Editing a minibinder against a Vibrio acyltransferase

The target was a Vibrio acyltransferase, possibly a single domain of it, with this sequence: MNIHKIKSLITLKLFNKLRFKSTAKVNISPFAKLRGCRIQIQGKNNTLTIEANTYLKNTCIEIVGNNCQVHIGHHVHIGDDCYLSAREAGTILSIGNHTCLSRNVKLMTSDGHDILKDGVRINQAKSIKVGQSVWITDNVTVLKGVTVGDGAILGINSTVTKSVGEKEVAVGNPAKIVTDNIEWKASLTY

The starting binder had this sequence: HVKLELTRIQIINEDIDDDKNFKVRLFFKKHPDDSDEDIEKFFDELREEFKDIPGVELEFILV

Predicted complex (target, then binder):
């Protein structure tokens, strides 16, 4: 291990736009690669974890609240213009190992504003859990409270408002299950 | 010199009103061939390399 490589790794992670208005912990594997990302953490006791061999490109990560977490597993690929948001109190946004997010994917644990019915808030933030080996295609939005089972595929341009089971394919706005018991391969088709 | 393996980078902000100063913990796995003297020399070299980077307080953790 040489000093120049360690300095380069730390400098790269510090020069992705990292903005804290929070007591926070950011755990990044030295084998993770972040390029052009913006990370904003606001509030109290918020945590971001990015595991090894994960690649993030031009992704915005927002953690705003108290005791919120974003956890990105190992061997995850997140393409351009994705937005990952864990907000309010105690919400967790997690992405399992080997999952692939294509481009312009949005995962949001909160609606961002209160919706009241008879003076009572009805739209509390809820965690999002994306399993292992999930393929989330371009322009997909996943809303609060959704769980995406291992091996699932979320089809292009879909709005996912309800949980998706293991190896299921969900498509549409709102997304519906269109098939199941599938496998997908991370290697590119030529 | 040393065969230390960097295994984790942790960035910590402990003051909600201070967005310019933060702690950076570097976690290293020790190799059996690494002497304590060589490790401390390596950490001193790291401190020197980062002395001109504002707002960064380095900590070193052996695991």
């Amino acid at each position: 291990m040489n000093i120049h490589k360690i300095k380069s790794l730390i400098t790269l992670k510090l020069f992705n736009k990292l903005r804290f208005k929070s007591t926070a912990k950011v755990n990044i594997s030295p084998f993770a690669k972040l390029r052009g990302c913006r990370i904003q953490i606001q509030g109290k006791n918020n945590t971001l974890t990015i595991e090894a061999n994960t690649y993030l490109k031009n992704t915005c990560i927002e953690i705003v609240g108290n005791n919120c977490q974003v956890h990105i597993g190992h061997h995850v690929h997140i393409g351009d213009d994705c937005y990952l948001s864990a907000r309010e109190a105690g919400t967790i946004l997690s992405i399992g190992n080997h999952t692939c997010l294509s481009r312009n994917v949005k995962l949001m644990t909160s609606d961002g504003h209160d919706i009241l019915k008879d003076g009572v808030r009805i739209n509390q933030a809820k965690s999002i859990k994306v399993g292992q080996s999930v393929w989330i295609t371009d322009n997909v939005t996943v809303l609060k409270g959704v769980t995406v089972g291992d091996g699932a595929i979320l089809g292009i341009n879909s709005t996912v408002t309800k949980s998706v089971g293991e190896k299921e394919v969900a498509v549409g706005n709102p997304a519906k299950i269109v098939t199941d018991n599938i496998e997908w391969k991370a290697s590119l088709t030529y | 010199h040393v065969k230390l393996e960097l295994t984790r980078i942790q960035i910590i902000n402990e003051d909600i009103d201070d967005d310019k100063n933060f702690k950076v913990r570097l976690f290293f796995k020790k190799h059996p061939d690494d002497s304590d003297e060589d490790i401390e020399k390596f950490f001193d070299e790291l401190r020197e390399e980062f002395k001109d980077i504002p707002g960064v307080e380095l900590e070193f953790i052996l695991v």

Every structure described here, and every gain, loss or tie, was computed rather than measured.

The first mutant combined I9F, F42W and I53D, and it scored below the starting design, which remained the incumbent. Binder Ile9, in the first strand, had formed a backbone hydrogen bond with target Ile28 and touched target Pro30. Binder Phe42, in a helix, had rested on target Ile3, and binder Ile53, in a loop, on target Lys7. The mutant could not be placed reliably, and the effects of added bulk and added charge could not be separated.

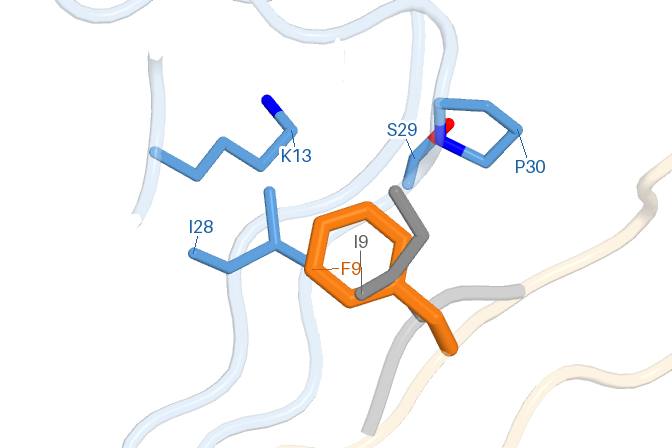
I9F, with the mutant laid onto the earlier pose, near target Lys13, Ile28, Ser29 and Pro30 (old side chain gray, new one orange, target residues blue). Each close-up shows one of several predicted models, with close polar atoms joined by dashes; a bond that most other predictions lack is treated as absent in the text.

I12F was predicted to impair binding. Binder Ile12, also in the first strand, had lain against target Lys25, but with phenylalanine no dependable complex emerged. Beta-branched residues such as isoleucine favor extended strands, which may have mattered here.

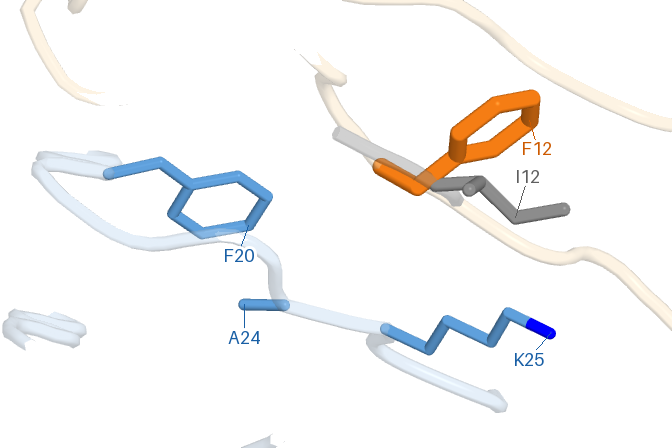
I12F near target Phe20, Ala24 and Lys25.

With N13S, predicted binding was far stronger, and this mutant became the incumbent. Binder Asn13, in the first strand, had touched target Phe20 and hydrogen-bonded to the backbones of target Ser22 and Ala24. Serine kept both bonds without the Phe20 contact. Elsewhere, binder Ile9 gained target Ile10 and Leu14, and binder Glu49 settled against target Lys7, while binder Ile11 and Ile16 lost target Leu18 and Lys44, respectively. The smaller polar side chain may have let the strand seat more closely against the target's helical residues.

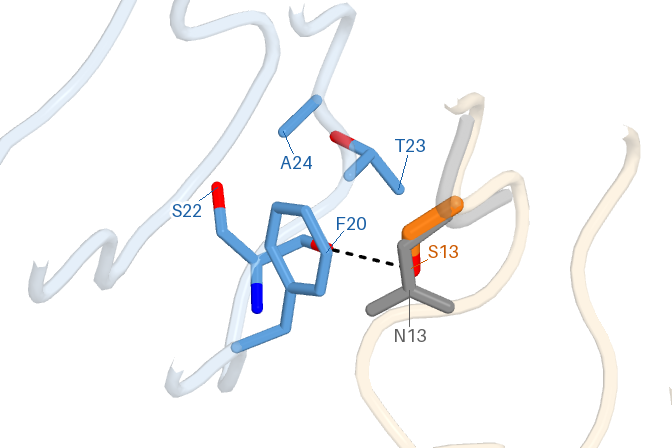
N13S near target Phe20, Ser22, Thr23 and Ala24.

Q10F scored far below the incumbent. Binder Gln10 had hydrogen-bonded from the first strand to target Asn27, whereas phenylalanine found no lasting partner. The binder shifted, pulling its Leu6 off target Pro30 and its Ile9 off target Ile10 and Leu14, though other contacts formed. The amide's hydrogen bond, which a phenyl ring cannot reproduce, probably helped hold the strand in place.

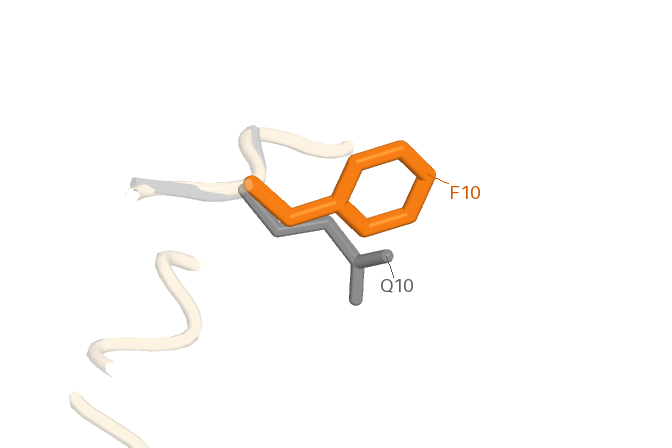
Q10F, with the old binder laid onto the new pose and no target residue near enough to draw.

E45K left predicted binding about the same and was not retained. Both glutamate and lysine at this position in the binder's helix leaned on target Ile3. That contact presumably used the methylene groups common to both, so the sign of the charge mattered little.

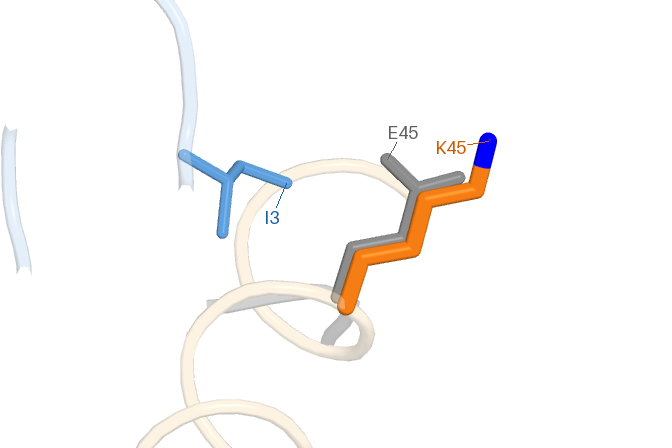
E45K beside target Ile3.

Together, I9L, L46F and E49M were predicted to impair binding severely. The binder adopted a different pose, in which the backbone of its residue 9 paired with target Ile41 instead of Ile28. In the binder's helix, residue 46 moved from target Ile3 and Ile6 to Leu14 and Lys17, and residue 49 from target Ile3 and Lys7 to Lys13 and Lys17. No single edit could be blamed for the rearrangement.

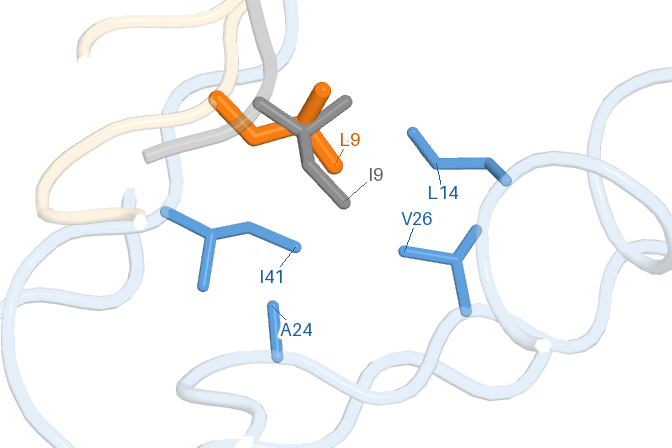
I9L, with the old binder laid onto the new pose, near target Leu14, Ala24, Val26 and Ile41.

Predicted binding was far weaker with F42L. Binder Phe42 had covered target Ile3, but leucine met target Met1 instead, as did binder Phe28. The effect spread to binder Ile9, which lost target Leu9, Ile10 and Leu14. Leucine preserved hydrophobic character, so the ring's size and shape seemed to matter for positioning the target's N-terminal helical segment.

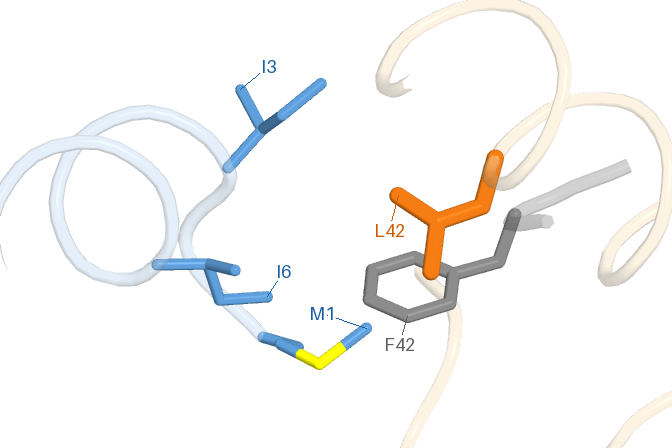
F42L near target Met1, Ile3 and Ile6.

A mutant carrying R8L, I16P and N21H scored above the incumbent and replaced it. In the binder's first strand, Arg8 had touched target Asn27, and leucine reached target Ile28 as well. Proline at binder loop position 16 kept the contact with target Ser22 but lost target Gly43. Binder loop residue 21 had no stable target contact before or after. Broader nonpolar packing or a stiffer loop could explain the gain, but no edit was tested alone.

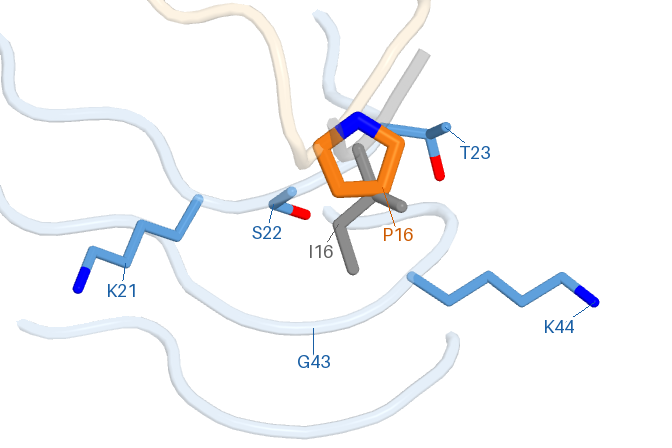
I16P near target Lys21, Ser22, Thr23, Gly43 and Lys44.

The combination of L6V, I11L and F42G scored far below the new incumbent. Binder Leu6 had contacted target Ile6 and Pro30, and binder Phe42 target Ile3. Binder Ile11 had nestled among target Leu14, Phe15 and Phe20 while pairing with the backbone of target Val26. No trustworthy pose was found for the mutant. The decline was consistent with the earlier cost of removing the Phe42 ring, although either first-strand edit could have contributed.

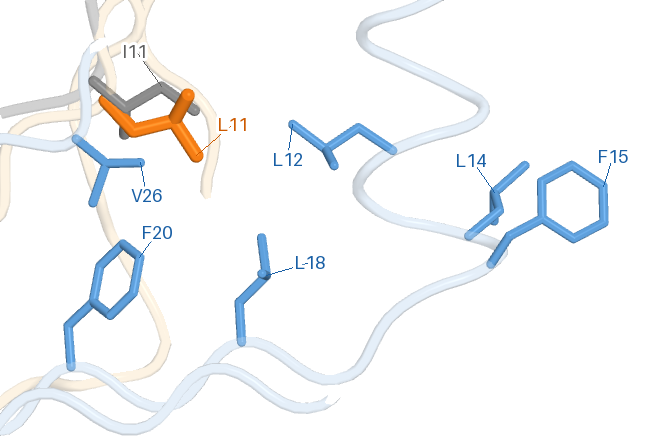
I11L near target Leu12, Leu14, Phe15, Leu18, Phe20 and Val26.

F22R was predicted to improve binding and was carried forward. Binder Phe22, in the second strand, had lain against target Phe15 and Phe20. Arginine kept both contacts and added hydrogen bonds to the backbones of target Phe15 and Leu18. Binder Asp19 also came to touch target Phe20 and hydrogen-bond to its backbone. Arginine probably suited this site because its aliphatic stem could rest on the rings while its guanidinium group reached backbone carbonyls.

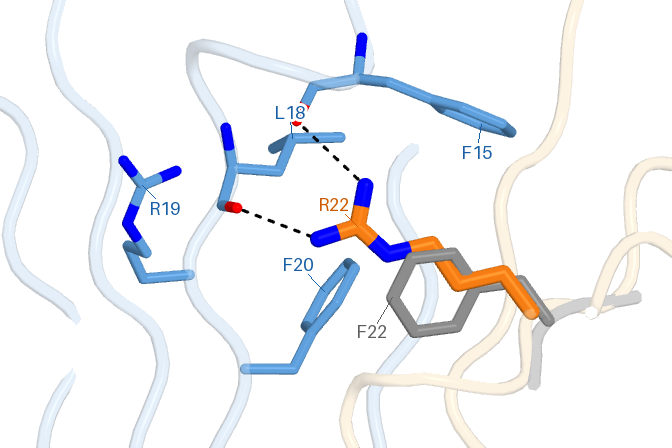
F22R near target Phe15, Leu18, Arg19 and Phe20.

At the same position, R22W made predicted binding weaker. Tryptophan contacted target Phe15, Leu18 and Phe20, but the arginine's hydrogen bonds vanished, along with the interactions between binder Asp19 and target Phe20. Both aromatic residues thus fared worse than arginine, suggesting that nonpolar surface could not replace these polar links.

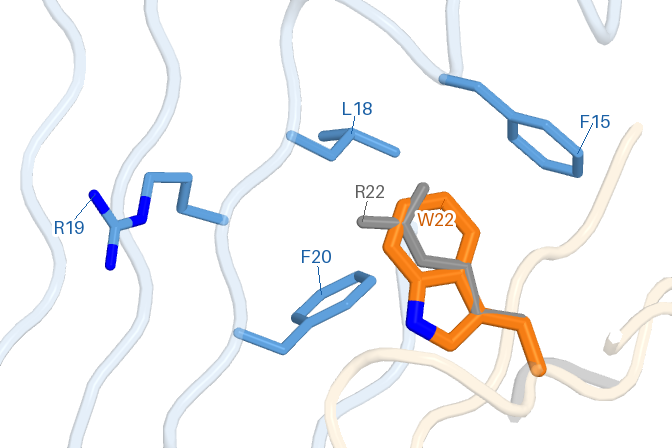
R22W near target Phe15, Leu18, Arg19 and Phe20.

D15Q scored far below the incumbent. Neither aspartate nor glutamine at this binder loop position engaged the target consistently, yet the pose shifted. Binder Leu6 left target Pro30, binder Leu8 left target Asn27 and Ile28, and binder Ile9 and Ile11 met target Lys13. Direct contacts did not explain the shift, though aspartate may have supported the loop's shape.

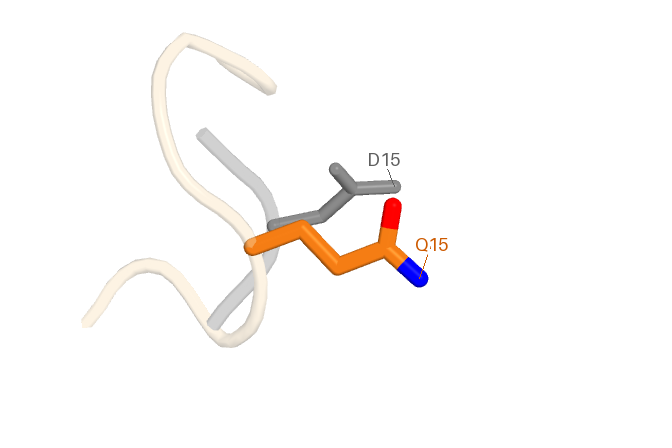
D15Q, with the old binder laid onto the new pose and no target residue near enough to draw.

E49Q scored roughly level with the incumbent, which was kept. In the binder's helix, glutamine preserved glutamate's contact with target Ile3, its hydrogen bond to target His4 and the bond from its backbone to target Lys7. Only the packing against Lys7 was lost. The negative charge therefore appeared dispensable when a similar polar side chain took its place.

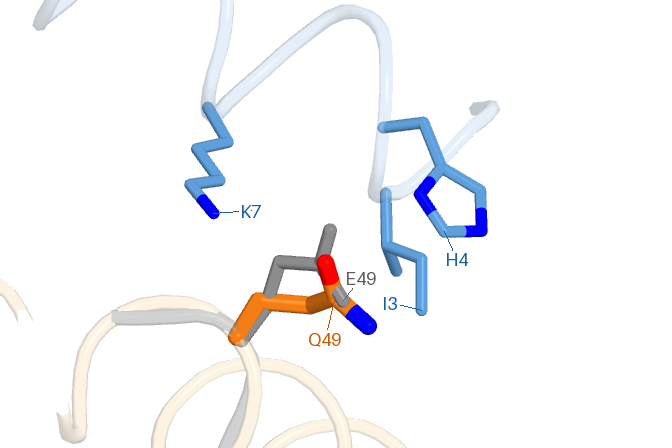
E49Q near target Ile3, His4 and Lys7.

With P16M, predicted binding was much weaker. Binder Pro16 had sat against target Ser22, whereas methionine made no persistent contact. The binder moved, its Leu6 and Leu8 losing target Pro30, Asn27 and Ile28, while its Arg22 gained target Leu14. Isoleucine and proline had both supported the Ser22 contact, so this loop may have needed a residue more constrained than flexible methionine.

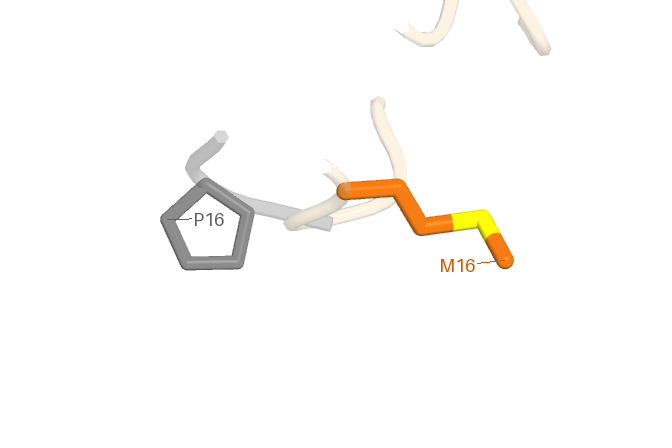
P16M, with the old binder laid onto the new pose and no target residue near enough to draw.

I11Y was predicted to impair binding greatly. Binder Ile11 had fitted among target Leu14, Phe15, Leu18 and Phe20. Tyrosine touched only target Lys13 and Leu14 and lost the backbone bond to target Val26, and the shifted pose again displaced binder Leu6 and Leu8. The hydrophobic cluster probably could not accommodate a bulky ring with a polar tip while the strands stayed paired.

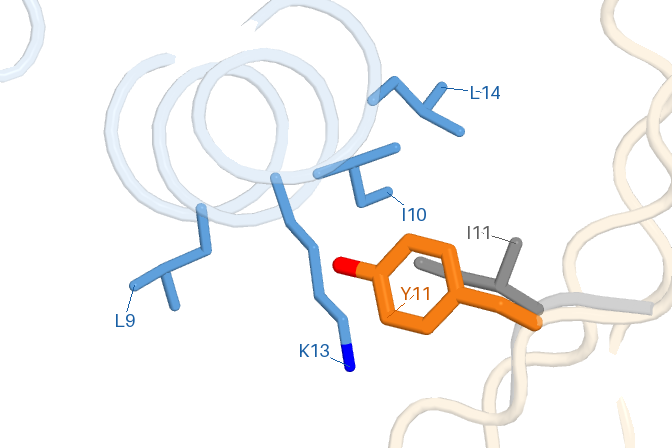
I11Y, with the old binder laid onto the new pose, near target Leu9, Ile10, Lys13 and Leu14.

The best design carried N13S, R8L, I16P, N21H and F22R. It scored far above the starting design, and its interface was predicted with confidence. Its sequence was: HVKLELTLIQIISEDPDDDKHRKVRLFFKKHPDDSDEDIEKFFDELREEFKDIPGVELEFILV

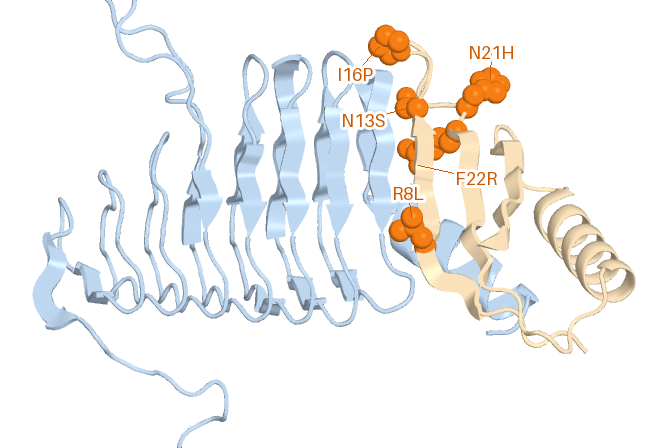
The whole final complex, with the target pale blue, the binder pale orange and side chains that differ from the start as orange spheres.

The predictions favored a binder whose first strand paired, through the backbones of residues 9, 11 and 13, with target Ile28, Val26 and Ala24. Along that binder strand they preferred isoleucine at 11 for the cluster around target Phe15 and Phe20, isoleucine at 12, a hydrogen-bonding glutamine at 10 and a small serine at 13. Binder Leu6, Leu8 and Ile9 added nonpolar packing, although none was tested alone. Arginine was favored at binder position 22, where it combined packing with hydrogen bonds to the target backbone.

Target Ile3, Ile6 and Ile10 were met by a hydrophobic face comprising binder Leu26, Phe28, Phe42, Leu46 and Phe50, beside which binder positions 45 and 49 tolerated changes of charge. The predictions argued against the aromatic replacements tried at binder positions 10, 11, 12 and 22, and against shrinking binder Phe42. They also favored keeping binder Asp15 and Pro16 over glutamine and methionine, even though these loop residues had little or no contact with the target.